Molecular recognition of a Pseudomonas aeruginosa Hpt domain by an antibody Fv

The starting design was an antibody Fv modelled against the helical surface of an Hpt domain-containing protein from Pseudomonas aeruginosa. All structures here were computed, and changes in binding reflect a model's assessment of each interface, not a measurement.

Target: LNQKRLQRMGAEKIHEWLILFKQHALPLLDEIDIARASQDNEKIKRAAHQLKSSCSSLGMRSASQQCAQLEQQPLSAPLPHEEITRSVAALEAWLIRKT

Starting design: VH: QVQLVQSGAEVKKPGASVKVSCKASGYTFTDYNLSWVRQAPGQGLEWMGVIFFNGDTDYAQKLQGRVTMTTDTSTSTAYMELRSLRSDDTAVYYCARIEFLSFDVWGQGTTVTVSS VL: DIQMTQSPSSLSASVGDRVTITCRASEDISKNVSWYQQKPGKAPKLLIYAATSLQTGVPSRFSGSGSGTDFTLTISSLQPEDFATYYCQQSLKGVTFGQGTKLEIK

Co-folded model of the target and the binder:
Amino acid sequence: LNQKRLQRMGAEKIHEWLILFKQHALPLLDEIDIARASQDNEKIKRAAHQLKSSCSSLGMRSASQQCAQLEQQPLSAPLPHEEITRSVAALEAWLIRKT
Amino acid sequence: QVQLVQSGAEVKKPGASVKVSCKASGYTFTDYNLSWVRQAPGQGLEWMGVIFFNGDTDYAQKLQGRVTMTTDTSTSTAYMELRSLRSDDTAVYYCARIEFLSFDVWGQGTTVTVSS
Amino acid sequence: DIQMTQSPSSLSASVGDRVTITCRASEDISKNVSWYQQKPGKAPKLLIYAATSLQTGVPSRFSGSGSGTDFTLTISSLQPEDFATYYCQQSLKGVTFGQGTKLEIK
Repeated sequence: LNQKRLQRMGAEKIHEWLILFKQHALPLLDEIDIARASQDNEKIKRAAHQLKSSCSSLGMRSASQQCAQLEQQPLSAPLPHEEITRSVAALEAWLIRKT
Repeated sequence: QVQLVQSGAEVKKPGASVKVSCKASGYTFTDYNLSWVRQAPGQGLEWMGVIFFNGDTDYAQKLQGRVTMTTDTSTSTAYMELRSLRSDDTAVYYCARIEFLSFDVWGQGTTVTVSS
Repeated sequence: DIQMTQSPSSLSASVGDRVTITCRASEDISKNVSWYQQKPGKAPKLLIYAATSLQTGVPSRFSGSGSGTDFTLTISSLQPEDFATYYCQQSLKGVTFGQGTKLEIK
């Protein structure tokens, strides 16, 4: 988690992006689950690409890297679900402390 | 299934302490932050504080100095200890998992009665 | 601290009615509001997050609206199982719950 990026953005902007992330990222994670089960290579790549960008915007470096791996190896790379969940928990911790 | 199961009811005297446990199952315990919320009889919900996935804590101002929240990651269990109990600490105590700043999973509640 | 004030404190309504519960924040909190349902003797249940988004598994008769300081939970067609107390919660600065609204079914 990139703390310098978070400090520059400020808590109000992070709150706004976290709401948007939940609204957009959770459907993408569900899409990846469905597409992986059906071995739909191209659908996984597209969802992983979008998820990578969303993670990068929130400074979630490790999650973004996992999304990049999934984009390159859609049927075999580890799914990013737990890393994203952990990164969101870290963002929440940062936000709660700032208030 | 994602579940939070809390320890049983407690009856305490004023001045004593109580420690409530909250065992998590069905998810990776260290991926989420966890909050404690209490509810006095006939009253609304009162946030007590949060224990973060890394073990750090942040407590409600009115409880600062009397409350300690801890975790044991090897057993996926969170604990809340409230010290120097008073009669107005009588309440149902809940643990709740934080997801995107909302409480998506709650324990069943633990009744703590403080009576002289 | 951000105060959350709910209205009404209680109401009675019939099955099939449209019910509206409001929550007012003491300062602008954008869409940082969640709504919970609590039945007697049970833990609260998350209904709405981010002011307007329906939690998974919650019936579509529940909806949320608002931004800024004024927020509304609506039940479009009241069912017998909706007898409960409802709470709003803000998460912009710490955590604060509204005082609750008790809904009784006639």

Numbering is sequential along each chain. Binder residues are marked VH or VL, and unmarked residues belong to the target.

From CDR-H3, VH Phe100 and VH Leu101 rested on a largely nonpolar patch around Leu18, and both hydrogen-bonded to Glu92 through their backbones. CDR-H1 lay by Glu82, Thr85 and Arg86, while CDR-H2 covered the stretch from Ala89 to Arg97. VL met His15, Ile19, Lys22, Gln23 and the terminal Thr99. Each step mutated the best design so far, called the baseline, and was compared with it.

Step 1. Changing VL lysine 93 to glutamine greatly reduced predicted binding. The CDR-L3 lysine had leaned on Thr99, and the variant could not be placed reliably on the target. That peripheral contact hardly explains so large an effect.

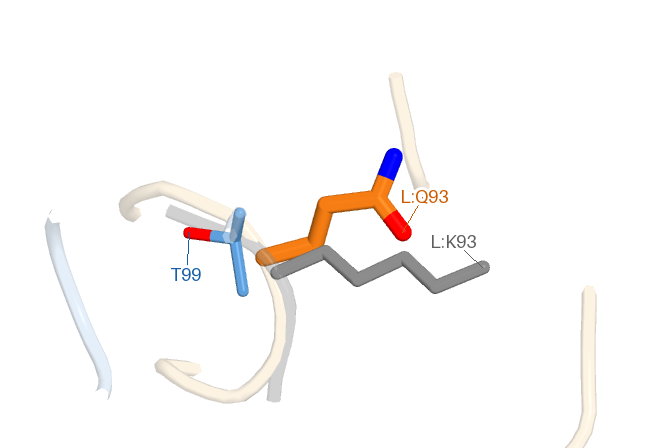
VL lysine 93 to glutamine, overlaid on the baseline pose near Thr99, with the old side chain gray, the new one orange and the target blue. Dashes in these pictures mark polar contacts in a single prediction; the text counts only contacts that most of the models share.

Step 2. Changing VH aspartate 31 to asparagine improved predicted binding. The aspartate had formed a salt bridge with Arg86 but sat close to the like charge of Glu82. Asparagine hydrogen-bonded to both and still packed against Thr85. A neutral amide can donate and accept hydrogen bonds, which probably suited a site between opposite charges. This variant became the baseline.

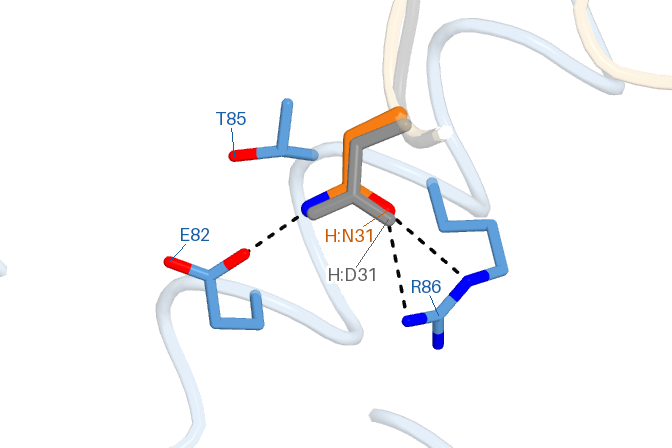
VH aspartate 31 to asparagine, with Glu82, Thr85 and Arg86.

Step 3. With VH phenylalanine 100 changed to tryptophan, predicted binding was weaker. Phenylalanine had touched Leu18, Phe21, Lys22, Leu26 and Val88, whereas tryptophan missed Phe21 and Leu26. The salt bridge from VH Glu99 to Lys22 and the hydrogen bond from VL Ser53 to Gln23 also disappeared. The larger ring apparently fitted less well and disturbed its neighbors.

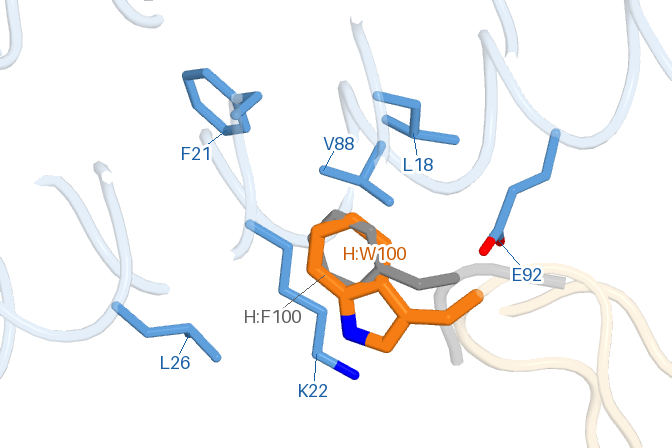
VH phenylalanine 100 to tryptophan, with Leu18, Phe21, Lys22, Leu26, Val88 and Glu92.

Step 4. Together, VH phenylalanine 100 to serine, VL tyrosine 49 to glutamate and VL glycine 94 to asparagine were predicted to be severely damaging. No dependable complex emerged. The glycine had made no steady contact, but both aromatic rings had lain against Lys22. Their removal is a plausible cause, although the three effects cannot be separated.

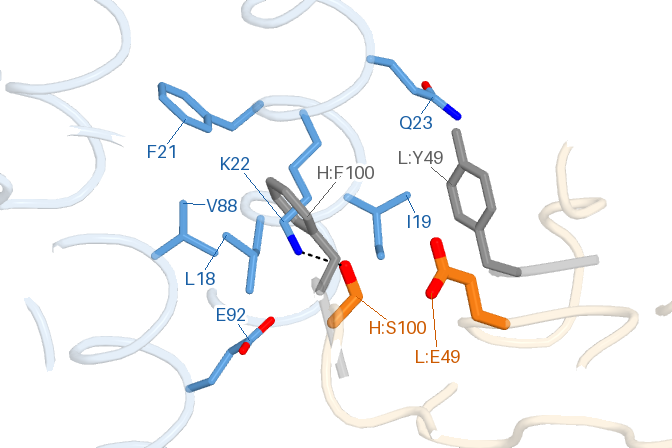
VH phenylalanine 100 to serine and VL tyrosine 49 to glutamate, with Leu18, Phe21, Lys22 and Gln23.

Step 5. A variant combining VH asparagine 31 to aspartate, VH aspartate 56 to glycine and VL leucine 92 to asparagine came out far behind in the prediction. Its position on the target was uncertain. It reversed step 2, removed a salt bridge to Arg97 and replaced a leucine that had touched His15, any of which may have contributed.

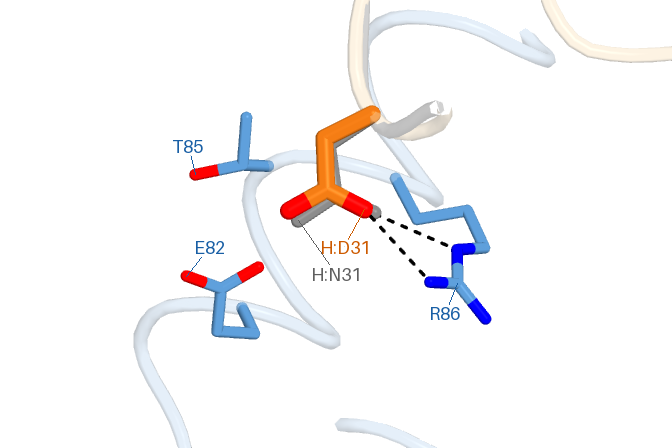
VH asparagine 31 to aspartate, with Glu82, Thr85 and Arg86.

Step 6. Changing VH phenylalanine 100 to threonine made predicted binding much weaker. Threonine kept the backbone bond to Glu92, touched Ile19 and hydrogen-bonded to Lys22, but no longer reached Leu18, Phe21, Leu26 or Val88. VH Asn33 also lost its bond to Glu92. A new polar contact seemingly could not make up for leaving the nonpolar patch uncovered.

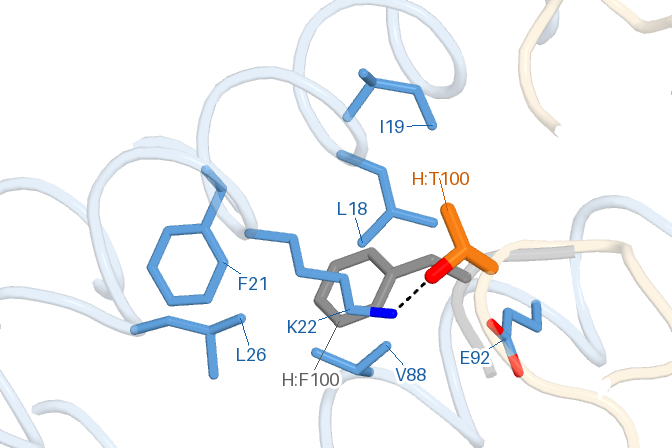
VH phenylalanine 100 to threonine, with Leu18, Ile19, Phe21, Lys22, Leu26 and Val88.

Step 7. Three VH mutations, tyrosine 32 to methionine, phenylalanine 52 to tryptophan and aspartate 56 to glycine, sharply reduced predicted binding. Methionine lost the tyrosine's contact with Thr85, and tryptophan met the same residues as phenylalanine: Ala93, Ile96 and Arg97. Glycine gave up the salt bridge to Arg97, which paired with VH Asp58 instead. The trio thus shed contacts while the larger ring found no new partner, but no single mutation can be blamed.

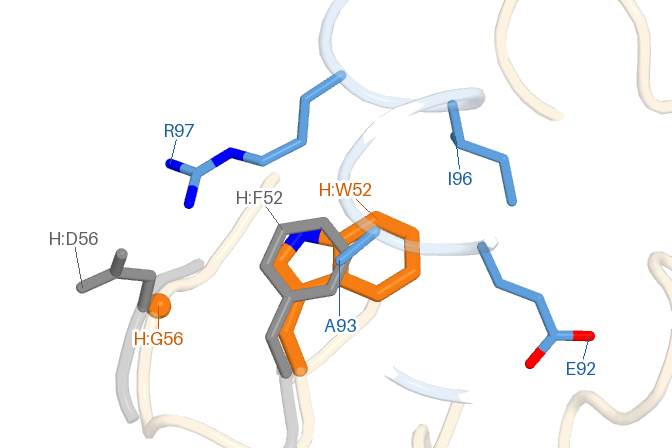
VH phenylalanine 52 to tryptophan and VH aspartate 56 to glycine, with Glu92, Ala93, Ile96 and Arg97.

Step 8. VH isoleucine 98 to arginine was predicted to be highly damaging. The isoleucine had only grazed Glu92 and Ile96, yet the variant had no well-defined binding position. A long, charged side chain at the base of CDR-H3 may have disrupted the loop, though the contacts do not establish this.

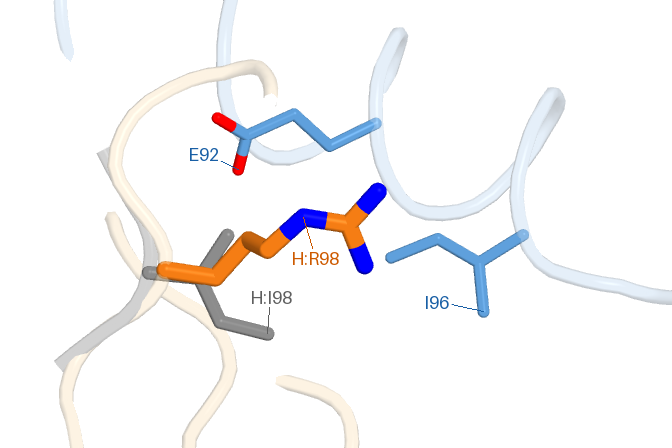
VH isoleucine 98 to arginine, overlaid on the baseline pose near Glu92 and Ile96.

Step 9. Combining VH asparagine 33 to serine, VL serine 30 to isoleucine and VL serine 53 to phenylalanine gave stronger predicted binding. VH Ser33 relinquished hydrogen bonds to Glu92 and the Ala89 backbone. VL Ile30 reached Glu12, where serine had made no steady contact, and VL Phe53 traded a hydrogen bond to Gln23 for packing against Ile19 and Gln23. VH Ile98 also settled against Ile96, and VH Leu101 against Leu95. Broader nonpolar contact probably outweighed the lost bonds, and all three mutations entered the baseline.

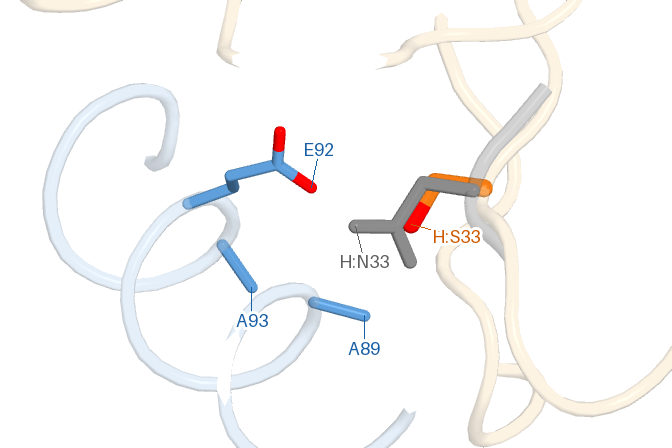
VH asparagine 33 to serine, with Ala89, Glu92 and Ala93.

Step 10. In VH, asparagine 54 to aspartate, aspartate 58 to glutamate and phenylalanine 100 to tryptophan together came out behind in the prediction. VH Asp54 gained a salt bridge to Arg97, while position 58 lost its hydrogen bond to the Lys98 backbone. Tryptophan again missed Leu26, and the new CDR-H3 contacts with Leu95 and Ile96 vanished. Step 3 makes the tryptophan a likely contributor.

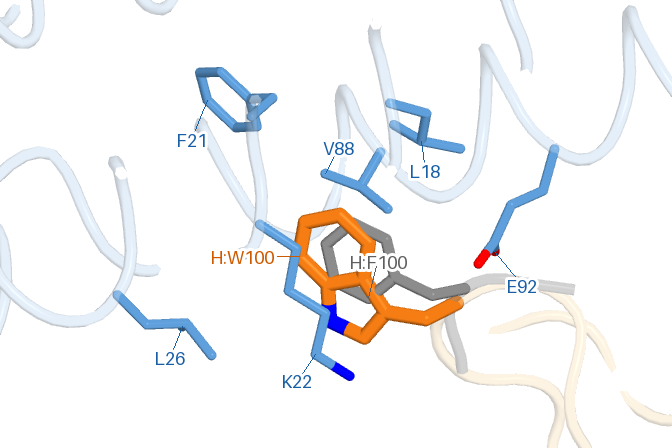
VH phenylalanine 100 to tryptophan, with Leu18, Phe21, Lys22, Leu26, Val88 and Glu92.

Step 11. On its own, VH aspartate 58 to glutamate left predicted binding essentially unchanged. The hydrogen bond to the Lys98 backbone gave way to packing against that residue. Either acid appeared acceptable at this edge, so the mutation probably did not cause the decline in step 10. The baseline kept aspartate.

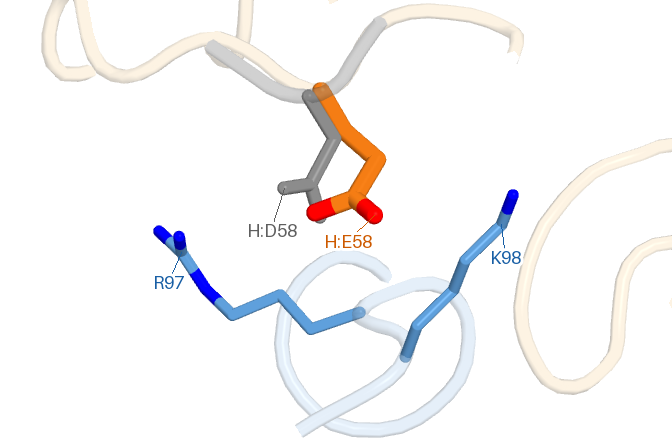
VH aspartate 58 to glutamate, with Arg97 and Lys98.

Step 12. The combination of VH glutamate 99 to asparagine, VL aspartate 28 to tyrosine and VL valine 95 to isoleucine was predicted to be advantageous. The two acids had formed salt bridges with Lys22 and Arg8, respectively, and both were lost. VL Tyr28 instead packed against Glu12 and hydrogen-bonded to it, while VL Ile95 rested on Ile96, which valine had scarcely reached. VH Leu101 gained contact with Leu18. Closer packing may have been worth more than these ion pairs, and the three mutations were carried forward together.

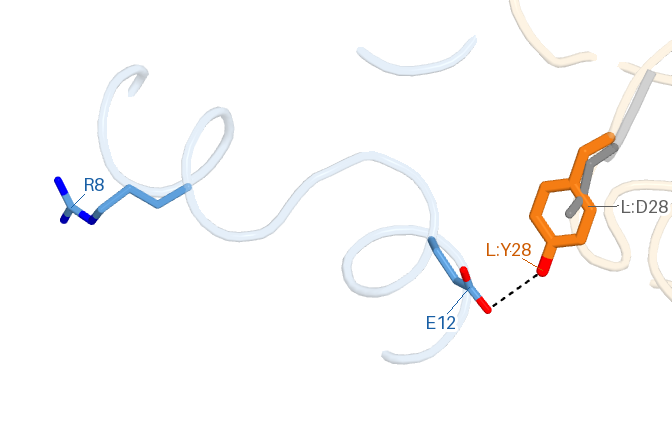
VL aspartate 28 to tyrosine, with Arg8 and Glu12.

Step 13. With VH phenylalanine 100 changed to arginine, VH leucine 101 to alanine and VL serine 91 to asparagine, predicted binding was far weaker. The model found no convincing arrangement. The serine had been marginal, but the leucine had touched His15, Leu18, Glu92, Leu95 and Ile96. Shortening it while putting a charge in place of the phenyl ring probably dismantled the nonpolar center of the interface.

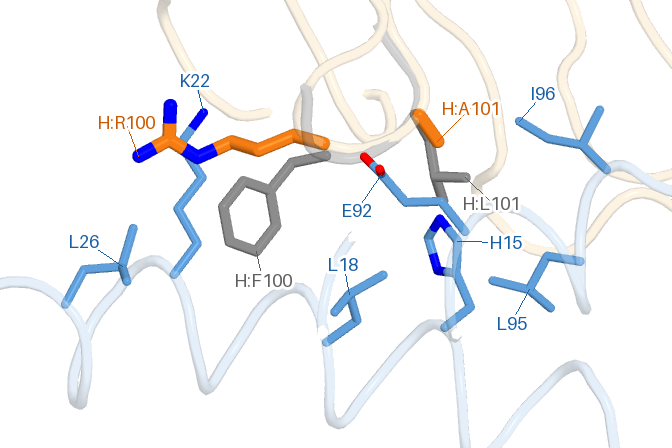
VH phenylalanine 100 to arginine and VH leucine 101 to alanine, overlaid on the baseline pose near Leu18, Lys22, Leu95 and Ile96.

Step 14. VH phenylalanine 52 to tryptophan, VH aspartate 56 to serine and VL isoleucine 30 to glutamate jointly reduced predicted binding by a wide margin. Tryptophan added a contact with Glu92, serine replaced the Arg97 salt bridge with a hydrogen bond, and two contacts with Lys98 were lost nearby. VL Glu30 sat close to Glu12 and Glu16, where repulsion is likely. As in step 7, VH positions 52 and 56 changed together, leaving their separate roles unresolved.

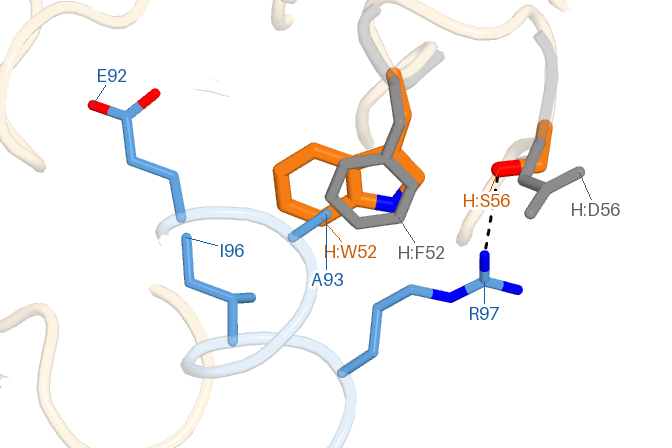
VH phenylalanine 52 to tryptophan and VH aspartate 56 to serine, with Glu92, Ala93, Ile96 and Arg97.

Step 15. VH asparagine 31 to threonine, VL leucine 92 to isoleucine and VL lysine 93 to leucine were predicted to be tolerated as a group. Threonine lost the hydrogen bonds to Glu82 and Arg86 but packed against both. VL Ile92 still met Leu95. VL Leu93 kept a backbone bond to Leu95, added one to Ile96 and touched Arg5. The lysine's charge therefore seemed dispensable here, despite step 1. The baseline stood.

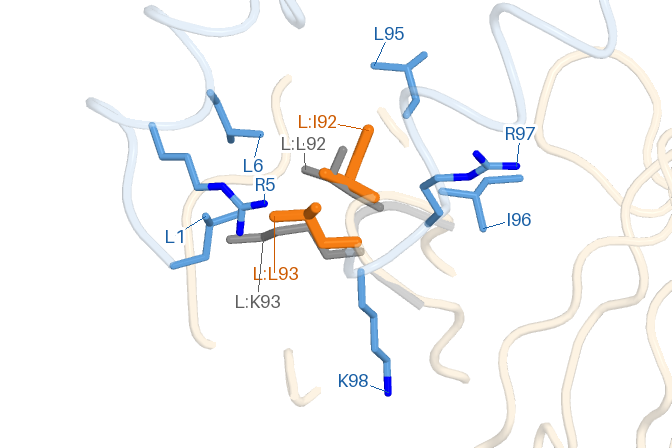
VL lysine 93 to leucine and VL leucine 92 to isoleucine, with Arg5, Leu95 and Ile96.

Step 16. The VH phenylalanine 52 to glycine variant fell far behind in the prediction. The ring had covered Ala93, Ile96 and Arg97, and without it the complex could not be modelled with confidence. Glycine presumably left a gap over the end of this helix.

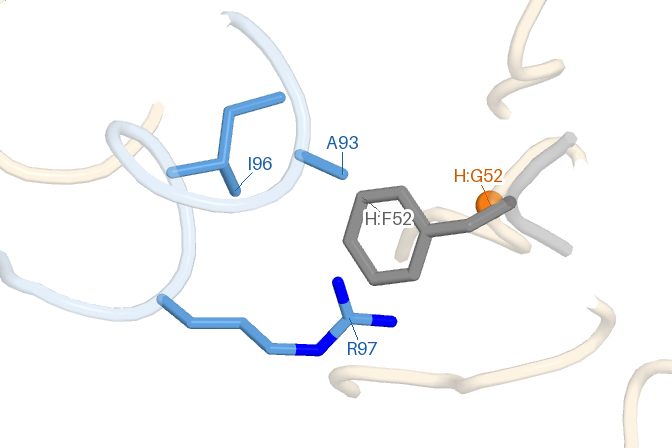
VH phenylalanine 52 to glycine, with Ala93, Ile96 and Arg97.

Step 17. Changing VH isoleucine 98 to glutamate, VH leucine 101 to aspartate and VL glycine 94 to proline drastically reduced predicted binding. No settled orientation was found. Two acids replaced side chains that had packed on Ile96, close to the negatively charged Glu92. Proline, which lacks a backbone NH, may also have upset the glycine's main-chain bond to Ile96. Any of these could have mattered.

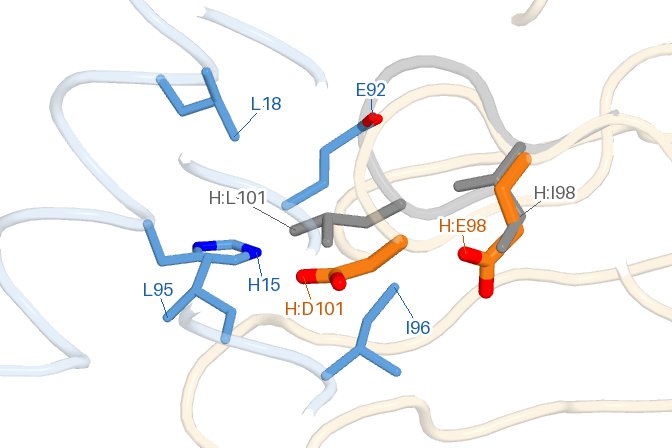
VH leucine 101 to aspartate and VH isoleucine 98 to glutamate, overlaid on the baseline pose near Leu18, Glu92, Leu95 and Ile96.

Step 18. After VL isoleucine 30 was changed to glycine, predicted binding was about the same. Isoleucine had rested on Glu12 and His15, whereas glycine only brushed Glu12. That packing apparently added little by this stage, suggesting that any harm from glutamate in step 14 came from its charge. The baseline kept isoleucine.

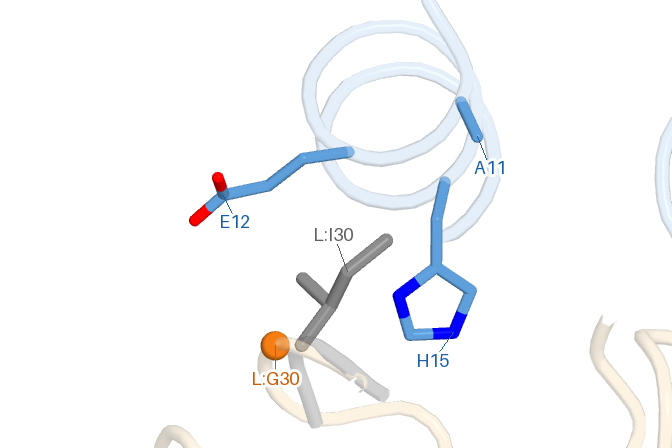
VL isoleucine 30 to glycine, with Ala11, Glu12 and His15.

The best design overall came from step 12. It carried VH Asn31, Ser33 and Asn99 with VL Tyr28, Ile30, Phe53 and Ile95. Its interface was modelled confidently, and its predicted binding was much stronger than that of the starting design.

Final design: VH: QVQLVQSGAEVKKPGASVKVSCKASGYTFTNYSLSWVRQAPGQGLEWMGVIFFNGDTDYAQKLQGRVTMTTDTSTSTAYMELRSLRSDDTAVYYCARINFLSFDVWGQGTTVTVSS VL: DIQMTQSPSSLSASVGDRVTITCRASEYIIKNVSWYQQKPGKAPKLLIYAATFLQTGVPSRFSGSGSGTDFTLTISSLQPEDFATYYCQQSLKGITFGQGTKLEIK

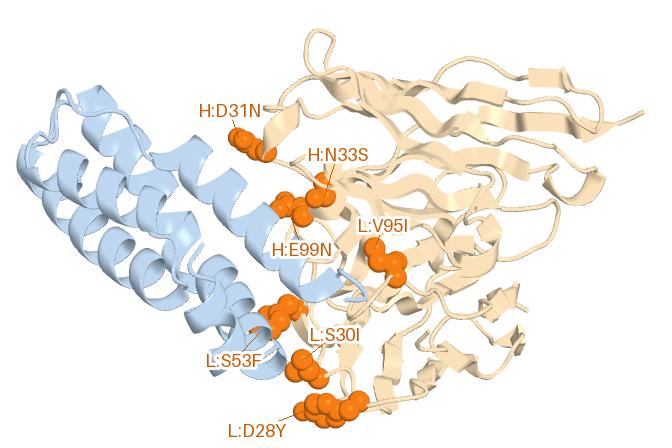
The final complex, with the target pale blue, the binder pale orange and side chains that differ from the start as orange spheres.

For this target, the predictions favor a nonpolar center: phenylalanine at VH 100 over Leu18, Phe21, Leu26 and Val88, leucine at VH 101, isoleucine at VH 98, and phenylalanine at VH 52 over Ala93, Ile96 and Arg97. Around it they favor a neutral polar residue at VH 31, between Glu82 and Arg86. Every variant that dropped the VH Asp56 salt bridge to Arg97 fell behind, though always with other mutations. VL Tyr28, Phe53 and Ile95 extended the packing, but each was tested only in a group, while VH 58 and VL 30 allowed some latitude.

The predictions disfavor enlarging or shrinking VH Phe100, removing the ring at VH 52, putting charge into the nonpolar center, glutamine at VL 93 and, less certainly, an acid beside Glu12 and Glu16. On the whole, they favor well-fitted nonpolar contact over additional salt bridges.